# Fitting an antibody to an acidic face of CutA

How can a binder cover a surface crowded with carboxylates? Burying them costs hydration unless charges or hydrogen bonds compensate, while the aromatic rings between them offer nonpolar contact. This is the problem posed by the divalent cation tolerance protein CutA from a Thermoplasmata archaeon. All structures and binding outcomes here are computed, not measured.

Target sequence: MYSIVLATVPSKEVGVQLARELVDRRMAACVNILPATSVYRWEGKVREDEEHLMVIKTRRTYVDDIRDLFDEQHPYDLPEVIALEVEDGSANYLNWIRDETDRA

Starting antibody Fv: VH: EVQLVESGGGLVQPGGSLRLSCAASGFWSSYGSMHWVRKAPGKGLEWVARIYPYDGSSRYADSVKGRFTISADTSKNTAYLQMNSLRAEDTAVYYCSRPDSPRTRALNYWGQGTLVTVSS VL: DIQMTQSPSSLSASVGDRVTITCRASQDIFSLVAWYQEKPGKAPKLLIYSNSNLQSGVPSRFSGSRSGTDFTLTISSLQPEDFATYYCQQESGAPDTFGQGTKVEIK

The predicted pose of the binder on its target:
Amino acid sequence: MYSIVLATVPSKEVGVQLARELVDRRMAACVNILPATSVYRWEGKVREDEEHLMVIKTRRTYVDDIRDLFDEQHPYDLPEVIALEVEDGSANYLNWIRDETDRA
Amino acid sequence: EVQLVESGGGLVQPGGSLRLSCAASGFWSSYGSMHWVRKAPGKGLEWVARIYPYDGSSRYADSVKGRFTISADTSKNTAYLQMNSLRAEDTAVYYCSRPDSPRTRALNYWGQGTLVTVSS
Amino acid sequence: DIQMTQSPSSLSASVGDRVTITCRASQDIFSLVAWYQEKPGKAPKLLIYSNSNLQSGVPSRFSGSRSGTDFTLTISSLQPEDFATYYCQQESGAPDTFGQGTKVEIK
Repeated sequence: MYSIVLATVPSKEVGVQLARELVDRRMAACVNILPATSVYRWEGKVREDEEHLMVIKTRRTYVDDIRDLFDEQHPYDLPEVIALEVEDGSANYLNWIRDETDRA
Repeated sequence: EVQLVESGGGLVQPGGSLRLSCAASGFWSSYGSMHWVRKAPGKGLEWVARIYPYDGSSRYADSVKGRFTISADTSKNTAYLQMNSLRAEDTAVYYCSRPDSPRTRALNYWGQGTLVTVSS
Repeated sequence: DIQMTQSPSSLSASVGDRVTITCRASQDIFSLVAWYQEKPGKAPKLLIYSNSNLQSGVPSRFSGSRSGTDFTLTISSLQPEDFATYYCQQESGAPDTFGQGTKVEIK
């Protein structure tokens, strides 16, 4: 089935570099990269970061591979990788995701 | 304020064992990594090992793999480096270190170091 | 594994000089680099993280940049307290290895 994977990165440049790797390896069909402000508690303090959100369009079968790639290449000490199941969508777009993530 | 204090260094014979401790004061997230980095006389900094305390997952430099074991006790805010089969080239000041943010692996907090000397 | 090759191994400079130190990554996949200052008898100090972000409390004469697989630390006007050894370290991926170091000495 299809998944949306959410991840954050420190900059657009890092996001584009990781997105290119995902697309080149056919682990994702498309990645949107959006600016984001994050607010969270870490070690007793509320923190506020400017970062970028990656919205990764893929198949569920690649979620583990994306996590493994990020364990190796992502610059964060605790990187975000959250998968959401795609319940429905336009058939042509979903078929395109399948075709672009069809690996040998 | 996070402060890191290393202890357990000393003089040991080749082939011997030693356990280093890194005690953290202040808040320490078990989801953040803890590292050992060493500086040998006349040499540069060498990353040695890293642990994520929440699940114990760890990595080692090739030079110490199989001989050193990193561990953590989250109830004591303490990380450990068990060093076995010590060699003369393991002689160094050992620092514990960690990032100050989940958004970088860069090492901002450092202890003052503990000296390990391996000689006959 | 990504290797970080640092150059030069040492340099001599005068107060006021512009100093440039380079780290080269062995792979062109993806790297962010941190820079550290080390003085004898003291723990290393983080200067720059993620190529170009200045750590809190670090003077603005320190800056970092990237071009391809080359990462650069620049001191725009060297001060007496800047004579030290400088290290780069890869932040992205594993293992987390340091460059060999660059000793900045007074001329």

Numbering is sequential along each chain. Each mutant is compared with the parent sequence, the best design so far.

## Around target W42 and D77

Is predicted binding diminished in the heavy-chain F27N+P102I+T104D mutant? Yes, greatly. N27 still meets target E43, and I102 keeps proline's contacts while adding target L78, so lost contacts do not explain it. D104 places a carboxylate near target D77, and isoleucine may loosen the loop, but neither effect is isolated.

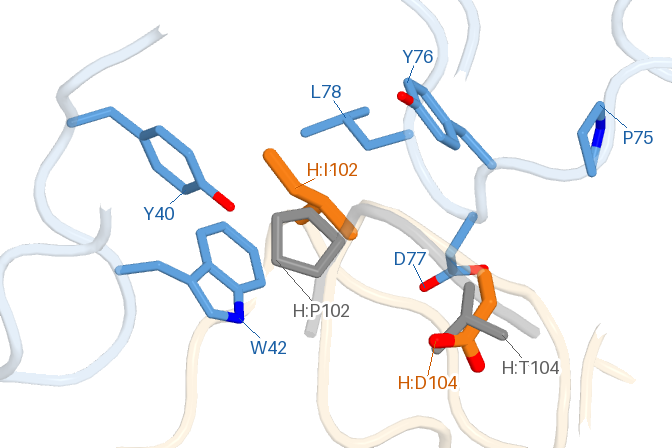
Heavy-chain P102I and T104D near target Y40, W42 and D77, with old side chains gray, new ones orange and target residues blue. Throughout, dashed lines are the polar contacts of just the one model drawn; the description keeps to bonds found in a majority of the models.

What's the verdict on heavy-chain S29N+D100E with light-chain L32V? Neutral: predicted binding is about the same. N29 preserves the contacts with target W42 and E43, and V32 those with target V14 and P75. E100 trades a backbone hydrogen bond to target R47 for a salt bridge, perhaps an even exchange.

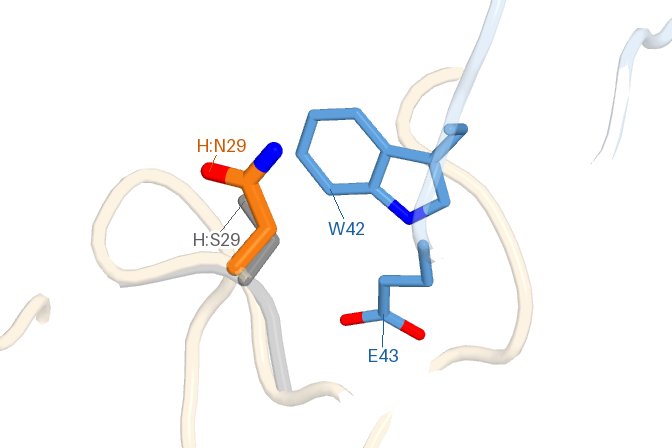
Heavy-chain S29N beside target W42 and E43.

What happens with heavy-chain P99W and light-chain E91R+G93L? Predicted binding falls sharply. W99 loses proline's contact with target D77, and R91 scarcely reaches the target. L93 rests against target E72 and Q73 but forfeits the backbone hydrogen bond to E72. Heavy-chain R105 also loses two hydrogen bonds, suggesting that the added bulk unsettles the loops.

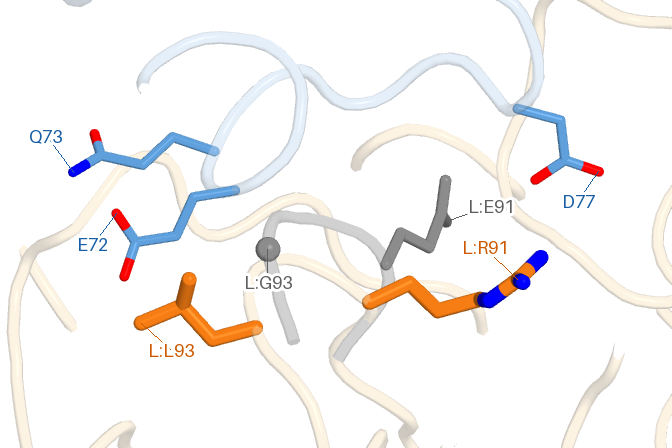
Light-chain G93L and E91R near target E72, Q73 and D77.

Would heavy-chain S29D+G32S give a better binder? No, a worse one is predicted. S32 gains contact with target W42, but D29 loses both packing and a hydrogen bond with target E43. Charge repulsion is plausible, since the similarly sized, neutral asparagine keeps both.

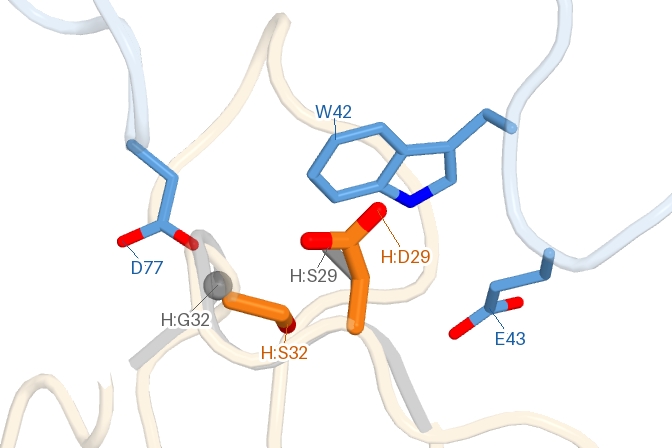
Heavy-chain S29D and G32S near target W42, E43 and D77.

Does heavy-chain S101G with light-chain A94Q reduce affinity? No, predicted affinity seems steady. Serine and glycine at 101 both only graze the target. Q94 now leans on target E72 and heavy-chain D100 pairs with target R47, without evident benefit.

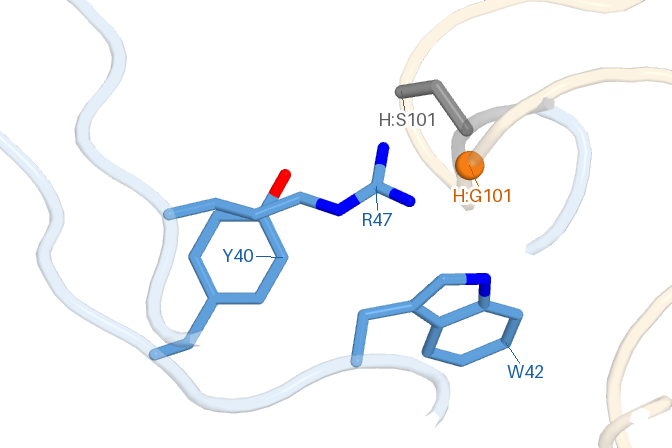
Heavy-chain S101G near target Y40, W42 and R47.

## The target's strands and neighbouring helices

Is predicted binding diminished in the heavy-chain S57W+R103K mutant? No, it is enhanced, and this becomes the parent sequence. Serine at 57 has no lasting contact, whereas tryptophan reaches target D71. K103 matches arginine, lying against target Y40 and Y76 and forming salt bridges with D49 and E51. The added ring surface may explain the gain, though the mutations are not tested separately.

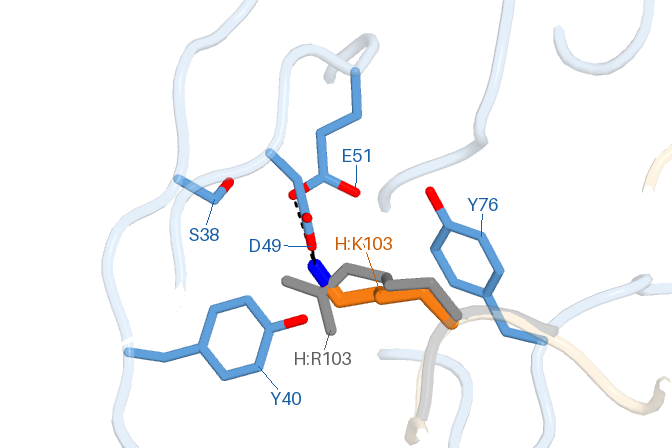
Heavy-chain R103K among target Y40, D49, E51 and Y76.

What's the verdict on heavy-chain P102A with light-chain D28E+I29A? Predicted binding is essentially unchanged. A102 gives up packing against target Y40 and L78 but retains W42 and the backbone hydrogen bonds to D77 and L78, which may matter more. E28 gains a backbone hydrogen bond to target Q17, while position 29 stays peripheral.

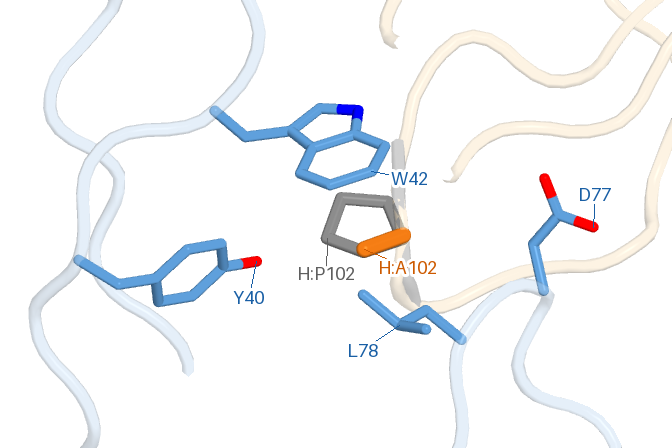
Heavy-chain P102A beside target Y40, W42, D77 and L78.

What follows from heavy-chain G32A+R98F? Predicted binding stays put. A32, like glycine, only brushes the target, and F98 sacrifices the salt bridge to target E43. Among other shifts, heavy-chain Y109 now hydrogen-bonds to E43, possibly compensating.

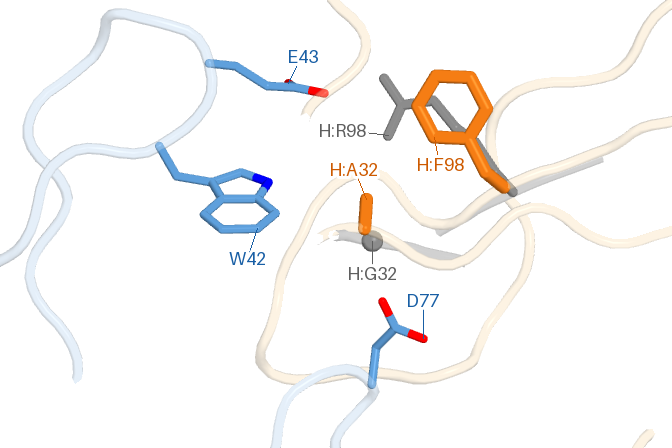
Heavy-chain G32A and R98F near target W42, E43 and D77.

Would heavy-chain W28F+K103S with light-chain S92G give a better binder? No, a far worse one is predicted. Positions 28 and 92 have little contact before or after. S103 hydrogen-bonds to target D49 and still meets Y76, but loses Y40 and both salt bridges. A short, neutral side chain probably leaves this acidic pocket poorly satisfied.

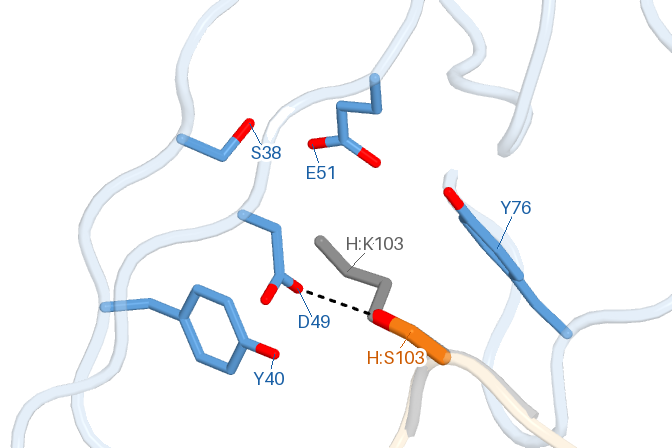
Heavy-chain K103S among target Y40, D49, E51 and Y76.

Does heavy-chain S33H+P102W with light-chain G93V reduce affinity? Yes, predicted affinity drops steeply. H33 keeps its hydrogen bonds to target D77 and adds packing there, and W102 adds target Y76. However, heavy-chain Y52 loses all contact with D77, perhaps through crowding. V93 touches target Q73 but, like leucine, loses the backbone bond to E72.

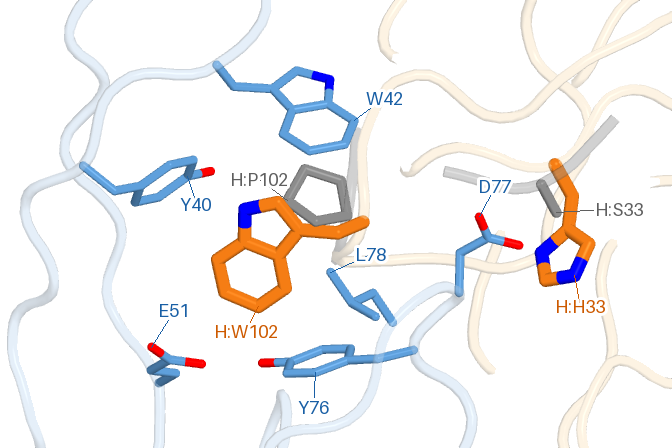
Heavy-chain P102W and S33H near target Y40, W42, Y76 and D77.

## Around target P75, E51 and D71

Is predicted binding diminished by heavy-chain S29N with light-chain L32Y+S92L? No, it is enhanced, and all three mutations join the parent sequence. Y32 extends leucine's contacts with target V14 and P75 to P10. Where serine hardly engages, L92 lies along target Q73, H74 and P75 and forms a backbone hydrogen bond with H74. Light-chain A94 gains a backbone bond to target D71 as light-chain G93 loses its bond to E72. N29 retains much the same contacts as serine, so fuller light-chain packing is the likelier explanation.

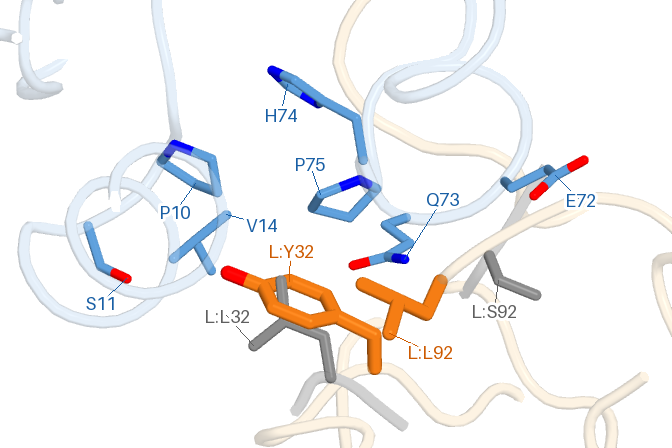
Light-chain L32Y and S92L near target P10, V14, Q73, H74 and P75.

What's the verdict on heavy-chain P99G+K103Y? Unfavourable, with weaker predicted binding. G99 loses contact with target D77 and may make the loop floppier. Y103 fills the pocket between target Y40 and Y76 and hydrogen-bonds to E51, but cannot form lysine's salt bridges. Either mutation could be responsible.

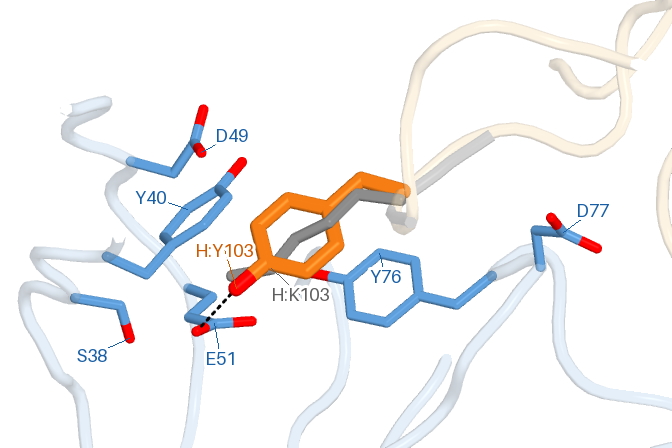
Heavy-chain K103Y among target Y40, D49, E51 and Y76.

What happens with heavy-chain K103H and light-chain F30L? Predicted binding holds roughly level. L30 covers target E13, V14 and Q17 as phenylalanine does. H103 keeps the packing against target Y40 and Y76 and hydrogen-bonds to Y40 and D49. Although the salt bridges disappear and heavy-chain N29 and R98 release target E43, this polar ring apparently suffices.

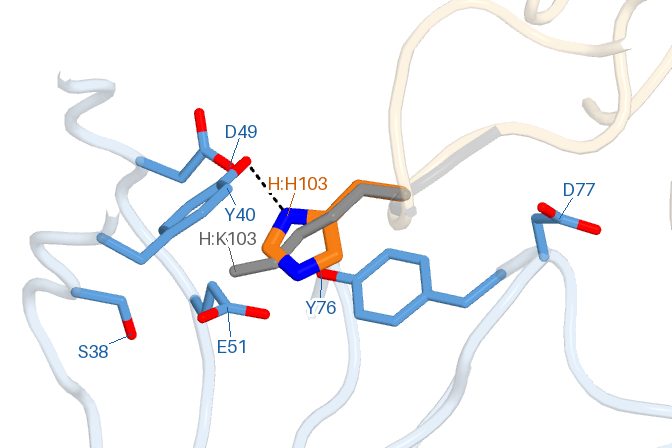
Heavy-chain K103H among target Y40, D49, E51 and Y76.

Would heavy-chain F27S+R50Y+S101I give a better binder? No, it is predicted to be much worse. S27 loses target E43, as do heavy-chain N29 and R98, while I101 remains marginal. Y50 cannot maintain arginine's salt bridge to target D71. That loss is a plausible contributor, since the previous mutant tolerates a looser hold on E43.

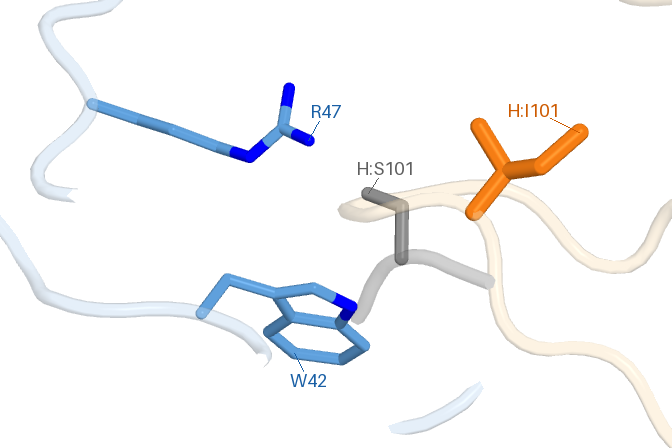
Heavy-chain S101I near target W42 and R47.

Does heavy-chain R50H+P99F reduce affinity? Yes, predicted affinity falls substantially. H50 offers target D71 a hydrogen bond in place of a salt bridge, and heavy-chain W57 shifts from D71 to target D68. F99 has only a faint contact with target D77, where proline fits closely. Both mutations may contribute.

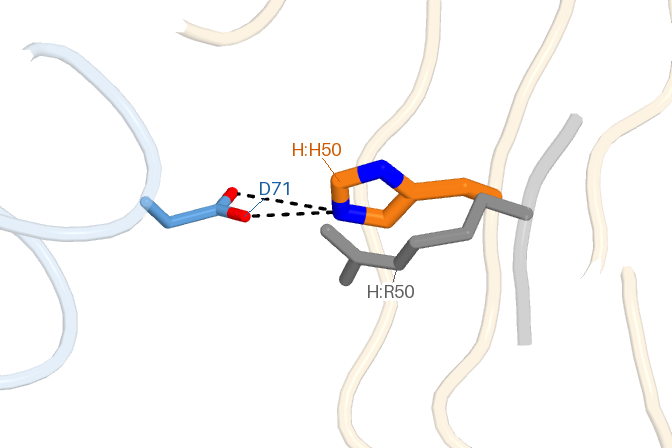
Heavy-chain R50H beside target D71.

## What this target asks of a binder

The best design carries heavy-chain S29N+S57W+R103K and light-chain L32Y+S92L. It has a confidently modelled interface and is predicted to bind better than the starting antibody.

Final sequence: VH: EVQLVESGGGLVQPGGSLRLSCAASGFWNSYGSMHWVRKAPGKGLEWVARIYPYDGWSRYADSVKGRFTISADTSKNTAYLQMNSLRAEDTAVYYCSRPDSPKTRALNYWGQGTLVTVSS VL: DIQMTQSPSSLSASVGDRVTITCRASQDIFSYVAWYQEKPGKAPKLLIYSNSNLQSGVPSRFSGSRSGTDFTLTISSLQPEDFATYYCQQELGAPDTFGQGTKVEIK

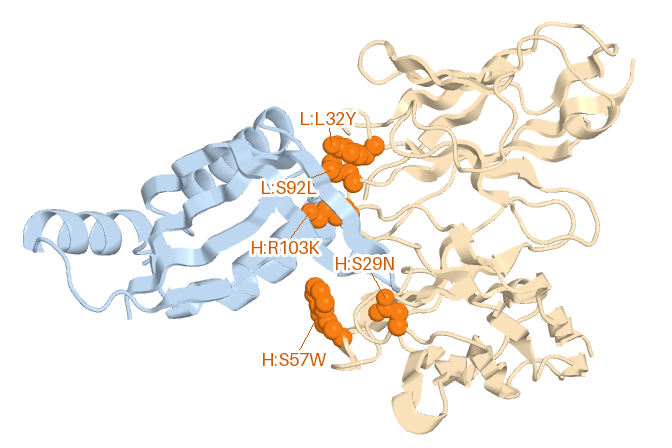
The final complex, with the target pale blue, the binder pale orange and side chains that differ from the start as orange spheres.

The predictions favor positive charge facing the target's acids: heavy-chain R50 and R59 at target D71 and E72, and heavy-chain K103 at target D49 and E51, where histidine also appears acceptable. Heavy-chain S33, Y52 and the backbone of P102 hold target D77, while heavy-chain R105 bonds to the target's nearby backbone. Large hydrophobic or aromatic side chains appear to suit heavy-chain 57, over target R67 and D71, and light-chain 32 and 92, around target P75.

They also favor keeping heavy-chain P99, a compact residue at heavy-chain 102 and light-chain G93. Mutants with new acids at heavy-chain 29 or 104, serine at heavy-chain 103, no arginine at heavy-chain 50 or extra bulk around target D77 all fare worse. Because mutations come in groups, these are patterns to avoid rather than isolated effects.